A tyrosine flanked by charged side chains sat in the middle of the binding site on the target, a PIN domain-containing protein from Synechococcales. The binder was a 116-residue nanobody.

Target sequence: MERKRLVLDANILIRGCFGRRVRAVLADHADQADFFVAQAAFSEASRYVADLAGRRGLDAAVCTEALHSLLSIVQVVDDELLEHARDEALARIRDPEDWPTLALSLQLECAVWTEDQDFFGTGVATWTCATVERYLRG

Starting nanobody: EVKLVESGGGLVQPGGSLRLSCAASGSILSLLDVGWYRQTPGKQRDLVADILFDGSIYYGDSVKGRFTISRDNTKNTVYLQMNSLKPEDTAVYYCYGRKRITRGYWGQGTQVTVSS

A model of the two together, with the target as the first chain:
């Protein structure tokens, strides 16, 4: 059986830090699927986690550890790998800040896991938390 | 794109109660956090309470035990129930939501005045 590929955006990665749904999906499908995130999206998630820890008086080290624990399943892809798809991604995406995630999807020829409709109409398939397991199982 | 609209502010006596509402248009499911800030003239906006996408809640120290935040996903609305109000709670209250670290949405603000 050919392994499925899925690119996560920063929002989904952050949800994996603080909720159970994303983390459970990753764990349940790690043996049959490959999960990826752009370096820029991981950096964005790191900044969000640090900001939230500061705003809520949480232990920043604990929150950072939660984010990094996802890397046992999710592979970070360096920005250098994305350069060949950069111009195409920028031409398709509504929010320029999402170009690295779209470029990674284009480069790997796989879908994006996101709650954000900014990826709609870009020519790549999208899956939400509510729908992603239909893709992964099926 | 999300738009946030507050309501429920007004004038109330010390010890009284108010309930603020924040109605979202667009998809509240895309927000990582949503909550309430307040601001008095000449000061920065202070976090009052927020709720994450997973339902976890935070309260500022000055409002713990008196204020309750809740979210109704079917109505795309966040509420702030304010009890045992004090003159120090007088402020403009803003609803705030954030889709990503660089993209946040503010409501217009609603005035709460607690007057003895």
């Amino acid at each position: 059986m050919e392994r499925k590929r899925l690119v996560l955006d920063a929002n989904i990665l952050i949800r994996g830090c603080f909720g159970r749904r994303v983390r459970a999906v990753l764990a349940d499908h790690a043996d049959q699927a490959d999960f990826f995130v752009a370096q820029a999206a991981f950096s964005e998630a790191s900044r969000y986690v640090a900001d939230l820890a500061g705003r809520r008086g949480l232990d920043a080290a604990v929150c950072t550890e939660a984010l990094h624990s996802l890397l046992s399943i999710v592979q970070v892809v360096d920005d250098e790998l994305l350069e060949h798809a950069r111009d195409e991604a920028l031409a398709r995406i509504r929010d320029p800040e999402d170009w690295p995630t779209l470029a990674l999807s284009l480069q790997l020829e796989c879908a994006v896991w996101t709650e954000d409709q900014d990826f709609f109409g870009t020519g790549v398939a999208t899956w939400t938390c509510a729908t992603v397991e239909r893709y992964l199982r099926g | 794109e999300v738009k946030l609209v507050e309501s429920g502010g007004g004038l109330v006596q010390p010890g009284g109660s108010l309930r603020l509402s924040c109605a979202a248009s667009g998809s509240i499911l895309s927000l990582l956090d949503v909550g309430w800030y307040r601001q008095t003239p000449g000061k920065q906006r202070d976090l009052v309470a927020d709720i994450l996408f997973d339902g976890s809640i935070y309260y500022g120290d000055s409002v713990k035990g008196r204020f309750t935040i809740s979210r109704d996903n079917t109505k795309n609305t966040v509420y702030l129930q304010m009890n045992s109000l004090k003159p120090e709670d007088t402020a403009v209250y803003y609803c705030y939501g954030r889709k990503r670290i660089t993209r946040g949405y503010w409501g217009q603000g609603t005035q709460v005045t607690v007057s003895s």

Every structure and every effect on binding here was a prediction, plausible but never measured. Numbering runs sequentially along each chain and follows no antibody scheme. Substituted residues are always the binder's, and the partners they touched are the target's.

## Variant 1: D54N, R100G

D54 in CDR2 grazed target F18 and G19, while R100 in CDR3 formed salt bridges with E44, D95, E97 and D98. The variant ranked far worse than the start. It could not be placed reliably on the target, so the cause stayed unclear.

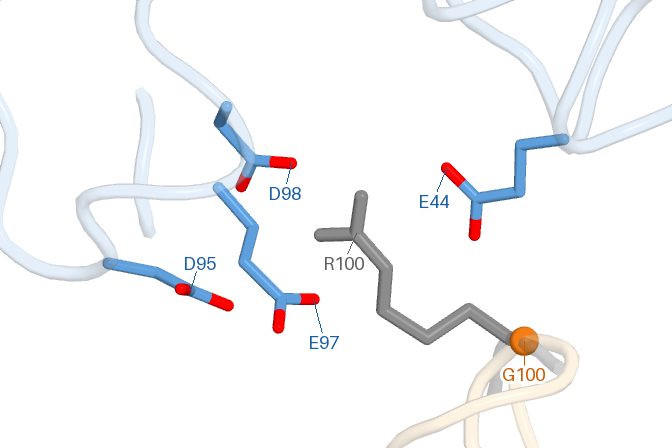
R100G near target E44, D95, E97 and D98, with the old side chain gray, the new one orange and target residues blue. The close-ups each come from a single predicted structure, whose polar contacts are dashed; the text follows the consensus of the predictions, so the two can differ.

## Variant 2: I101F, R103K

In CDR3, I101 lay against target E44, R47, Y48 and D51, and R103 paired with D95. This ranked better and became the working design. F101 covered R47, Y48 and D51, K103 kept the salt bridge, and binder T102 gained a hydrogen bond to E44. A ring may have suited that helical surface, though neither substitution was tested alone.

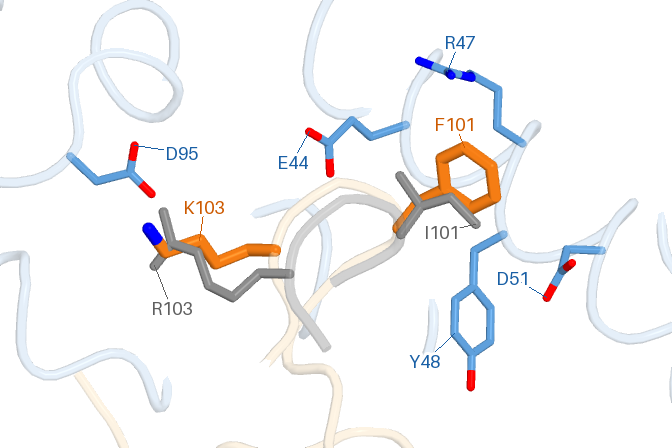
I101F and R103K with target E44, R47, Y48, D51 and D95.

## Variant 3: D33E, R100G

D33 in CDR1 hydrogen-bonded to target Y48 and paired with R55; R100 still engaged the acidic patch. The ranking improved, and both substitutions were carried forward. E33 kept the same partners and G100 made little contact, but binder K103 gained salt bridges to D98 and D116, perhaps compensating for the lost arginine.

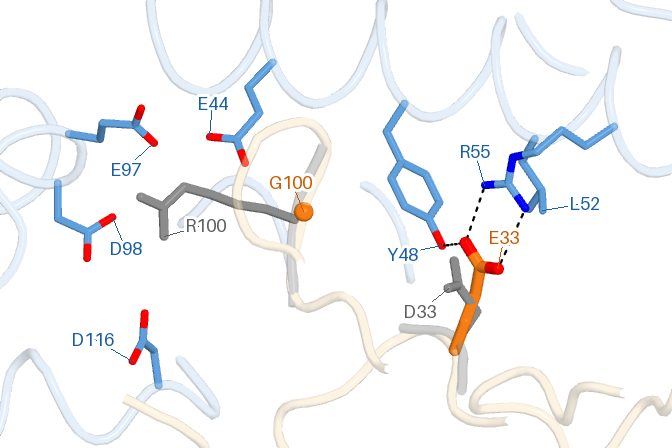
R100G and D33E with target E44, Y48, R55, D98 and D116.

## Variant 4: E33R, L52I, G100R

E33 held target Y48 and R55, binder L52 met the target's own L52, and G100 brushed E44 and Y48. The result ranked far worse, with no dependable pose. Repulsion between the new R33 and target R55 was one plausible contributor.

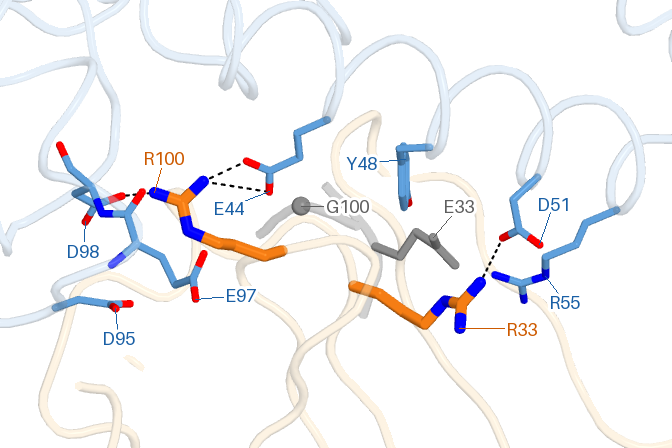
G100R and E33R with target E44, Y48, R55, D95 and D98.

## Variant 5: L29Y, F53G

The backbone of L29 in CDR1 bonded to target R15, and F53 in CDR2 rested on R15, F18 and G19. Together the substitutions ranked worse. Y29 kept the bond and reached E115, but G53 only grazed R15, and binder K99 lost its backbone bond to N11. Removing the ring probably cost more than the tyrosine added.

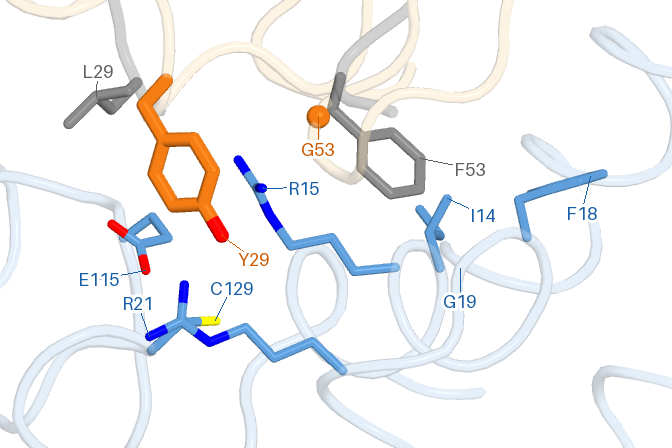
L29Y and F53G with target R15, F18, G19 and E115.

## Variant 6: D54N, R98M, T102S

D54 skimmed target F18, and T102 hydrogen-bonded to E97. R98 in CDR3 lay on Y48 and paired with D51, but sat close to the positive R55. Ranking better, this variant became the working design. N54 bonded to the F18 backbone, M98 stayed on Y48, S102 had no lasting contact, and binder K103 traded D116 for E44. Either the new hydrogen bond or relief of repulsion could have helped.

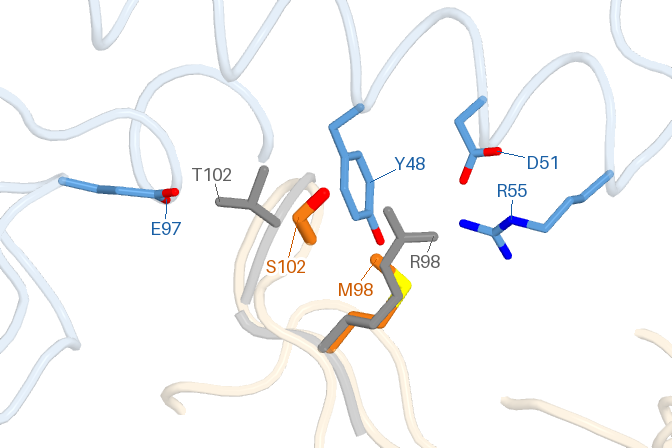
R98M and T102S with target Y48, D51, R55 and E97.

## Variant 7: L52Y, Y58T

In CDR2, binder L52 touched target L52, and Y58 lightly met R56. The pair ranked worse. Y52 added contact with F18 and T58 remained marginal, so the contacts did not explain the drop.

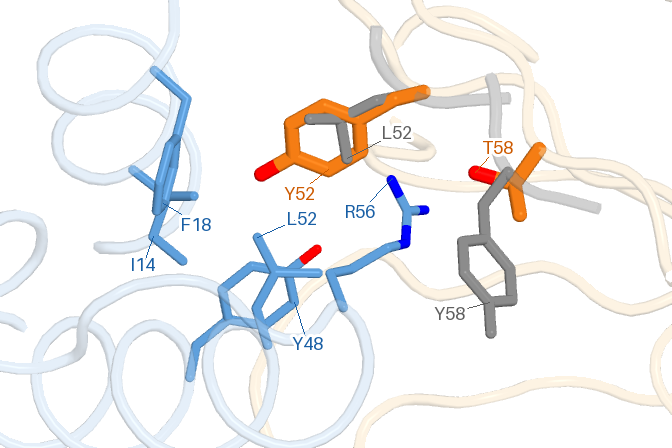
L52Y and Y58T with target F18, L52 and R56.

## Variant 8: L32V, D50N, N54D

L32 in CDR1 nestled among target N11, I14, R15 and Y48, D50 in CDR2 paired with R56, and N54 bonded to the F18 backbone. This ranked far worse and gave no trustworthy complex. Shortening the leucine and neutralizing the aspartate may both have removed useful contacts.

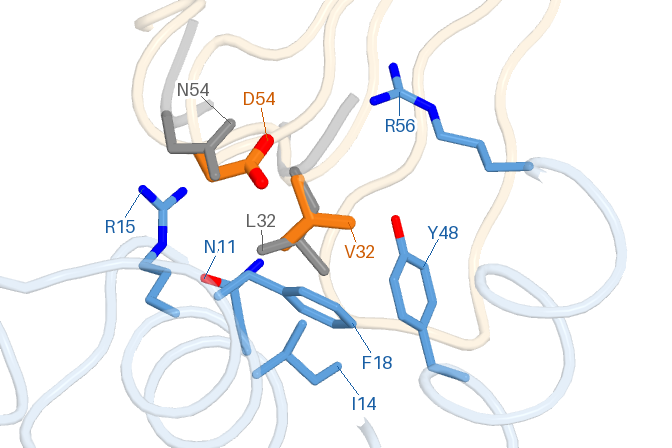
L32V and N54D, overlaid on the earlier design's pose, with target N11, I14, R15, F18 and Y48.

## Variant 9: I57T, K99L

I57 in CDR2 hardly reached target R56. K99 in CDR3 paired with D116 and D118 and bonded to N11 through its backbone. The ranking was essentially unchanged, and the working design stood. T57 stayed peripheral, while L99 kept the backbone bond and lay against D116. The lysine's charge seemed dispensable, possibly because binder K103 took up D116.

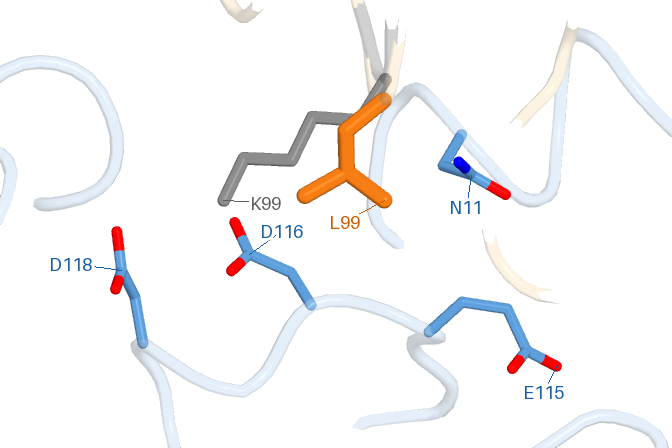
K99L with target N11, E115, D116 and D118.

## Variant 10: D50Y, G100R

D50 formed a salt bridge with target R56, and G100 sat lightly by E44 and Y48. A far worse ranking followed, without a reliable pose. Losing the salt bridge, or crowding from either larger side chain, could have been responsible.

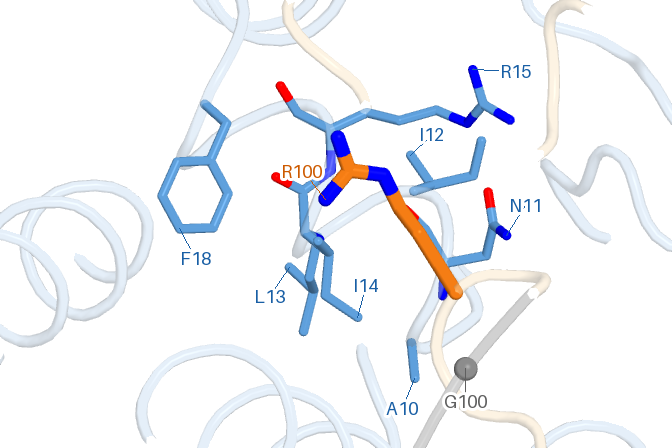
G100R, overlaid on the earlier design's pose, with target A10, N11, I14 and R15.

## Variant 11: S30Y, F101Q

S30 in CDR1 touched target E115 and made a backbone bond to N11. F101 covered R47, Y48 and D51, with a backbone bond to E44. The variant ranked worse. Y30 added a backbone bond to R15, and Q101 bonded to the Y48 backbone but left D51. The extra hydrogen bonds may not have replaced the ring's packing.

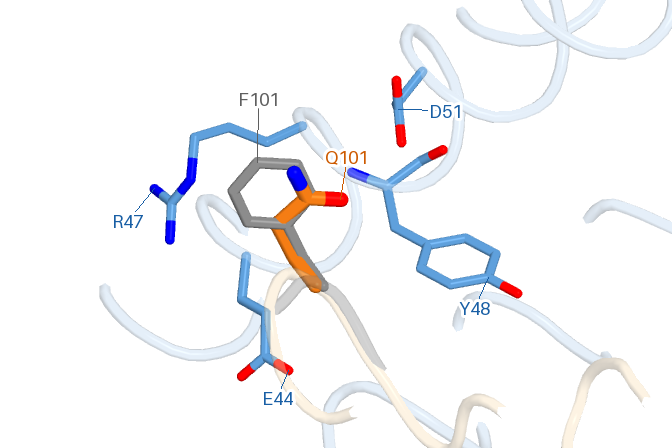
F101Q with target E44, R47, Y48 and D51.

## Variant 12: S56T, G100I

S56 in CDR2 held target R56 through backbone and side-chain hydrogen bonds, while G100 grazed E44 and Y48. These substitutions ranked worse. T56 lost steady contact, I100 pressed against A10, I14 and E44, and binder K103 lost its bridge to E44. The polar losses probably outweighed the new packing.

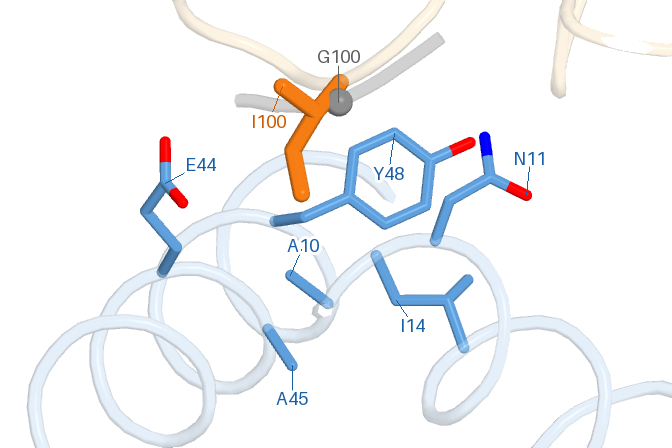
G100I with target A10, I14, E44 and Y48.

## Variant 13: L32Y, K103Y

L32 lay among target N11, I14, R15 and Y48, and K103 paired with E44, D95 and D98. Replacing both ranked far worse. Y32 bonded to E44 but left R15, and Y103 only brushed D95. Binder K99 picked up D95 and D98 while losing its bond to N11. Both the bulk at 32 and the missing charge at 103 were plausible causes.

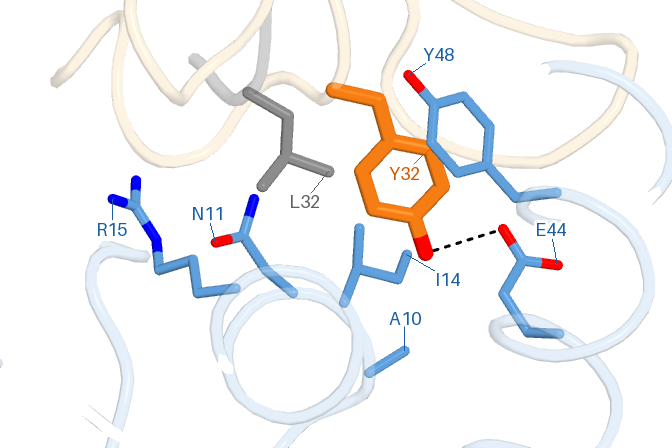
L32Y with target N11, I14, R15, E44 and Y48.

## Variant 14: L52N, F53M, Y58N

Binder L52 met target L52, F53 covered R15, F18 and G19, and Y58 skimmed R56. The combination ranked worse. N52 made no stable contact, M53 lay on I14, R15 and F18, and N58 stayed marginal. A polar amide was likely a poor partner for the target's leucine.

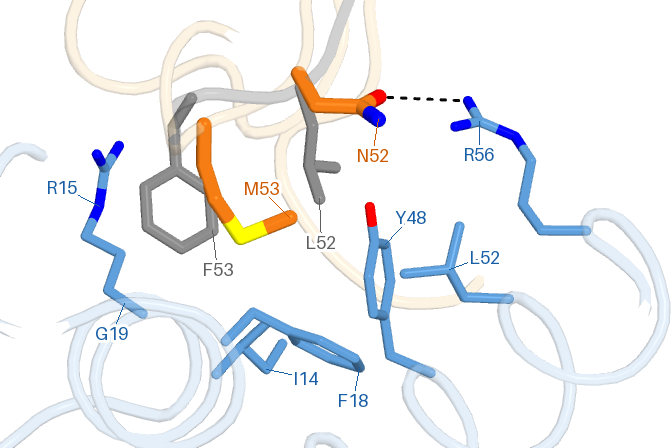
F53M and L52N with target I14, R15, F18, G19 and L52.

## Variant 15: F53G, F101L

F53 rested on target R15, F18 and G19, and F101 on R47, Y48 and D51. Without these rings the design ranked far worse. G53 retained only a trace of contact with R15, while L101 kept its packing partners but lost the backbone bond to E44. The emptied space at 53 looked the larger loss.

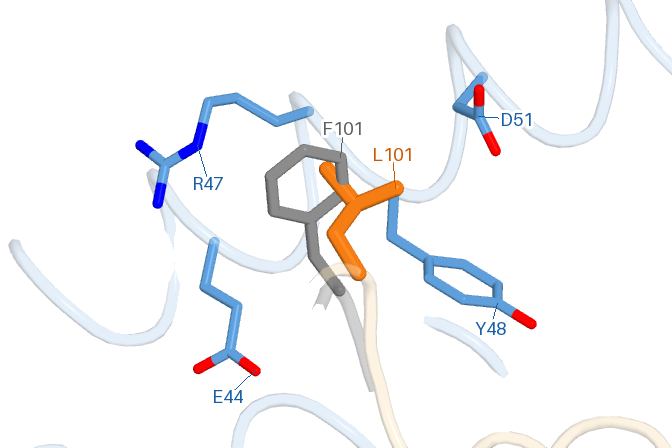
F101L with target E44, R47, Y48 and D51.

## Variant 16: N54Q, F101L

N54 bonded to the backbone of target F18, and F101 lay across R47, Y48 and D51. This ranked about level with the working design and was not adopted. Q54 preserved the bond, and L101 still touched R47 and Y48. Tolerance of leucine here pointed to F53G as the main problem in variant 15.

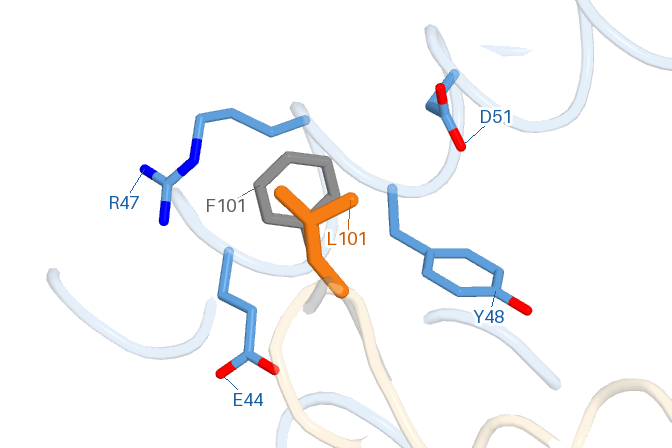
F101L beside target E44, R47, Y48 and D51.

## Variant 17: L52I, Y58R

Binder L52 contacted target L52, and Y58 just reached R56. The variant ranked worse. I52 shifted onto R56, and R58 bonded to the R55 backbone while bringing its charge near R55 and R56. Repulsion and the lost leucine contact were both likely costs.

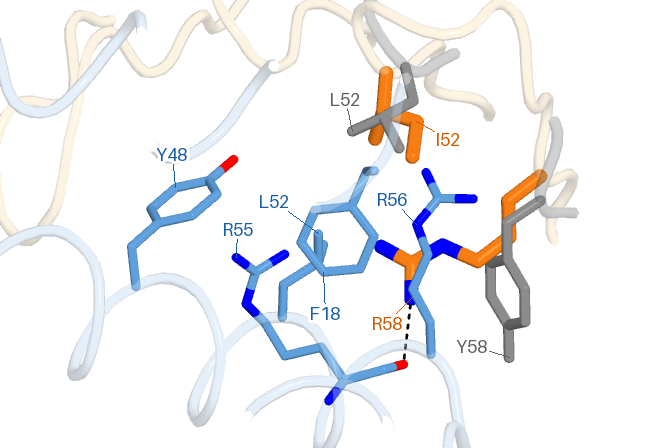
L52I and Y58R with target L52, R55 and R56.

## The final design

Variant 6 was the best overall, carrying D33E, D54N, R98M, R100G, I101F, T102S and R103K. It ranked far better than the start, and its interface was predicted with confidence.

Final sequence: EVKLVESGGGLVQPGGSLRLSCAASGSILSLLEVGWYRQTPGKQRDLVADILFNGSIYYGDSVKGRFTISRDNTKNTVYLQMNSLKPEDTAVYYCYGMKGFSKGYWGQGTQVTVSS

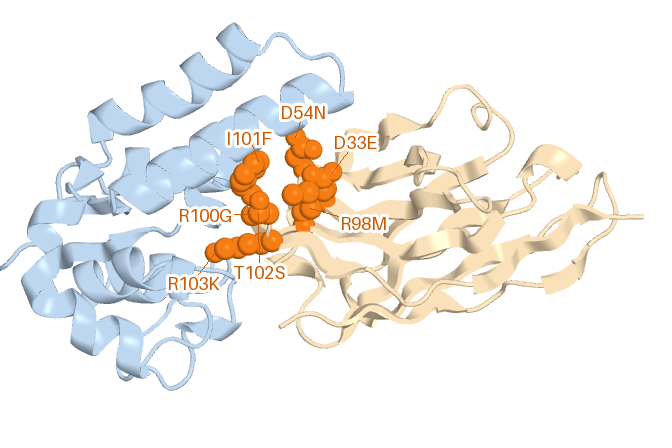
The final complex, with the target pale blue, the binder pale orange and side chains that differ from the start as orange spheres.

## What the predictions favored

Around target Y48, the predictions favored nonpolar packing from binder L32, M98 and F101, with leucine apparently tolerated at 101. In CDR2 they favored leucine at 52 against target L52, a ring at 53 over R15 and F18, and an amide at 54 for the F18 backbone.

The charged flanks were best met with complementary groups: binder E33 facing target R55, binder D50 and S56 holding R56, and binder K103 among E44, D95 and D98. With that lysine present, glycine was favored at binder position 100, and the charge at 99 appeared optional.

The changes to avoid in the binder were positive charge at 33 or 58, loss of the acid at 50 or the charge at 103, glycine at 53, glutamine at 101, and replacement of L32, L52 or S56. Because every variant combined substitutions, each of these preferences remained an inference about predicted binding.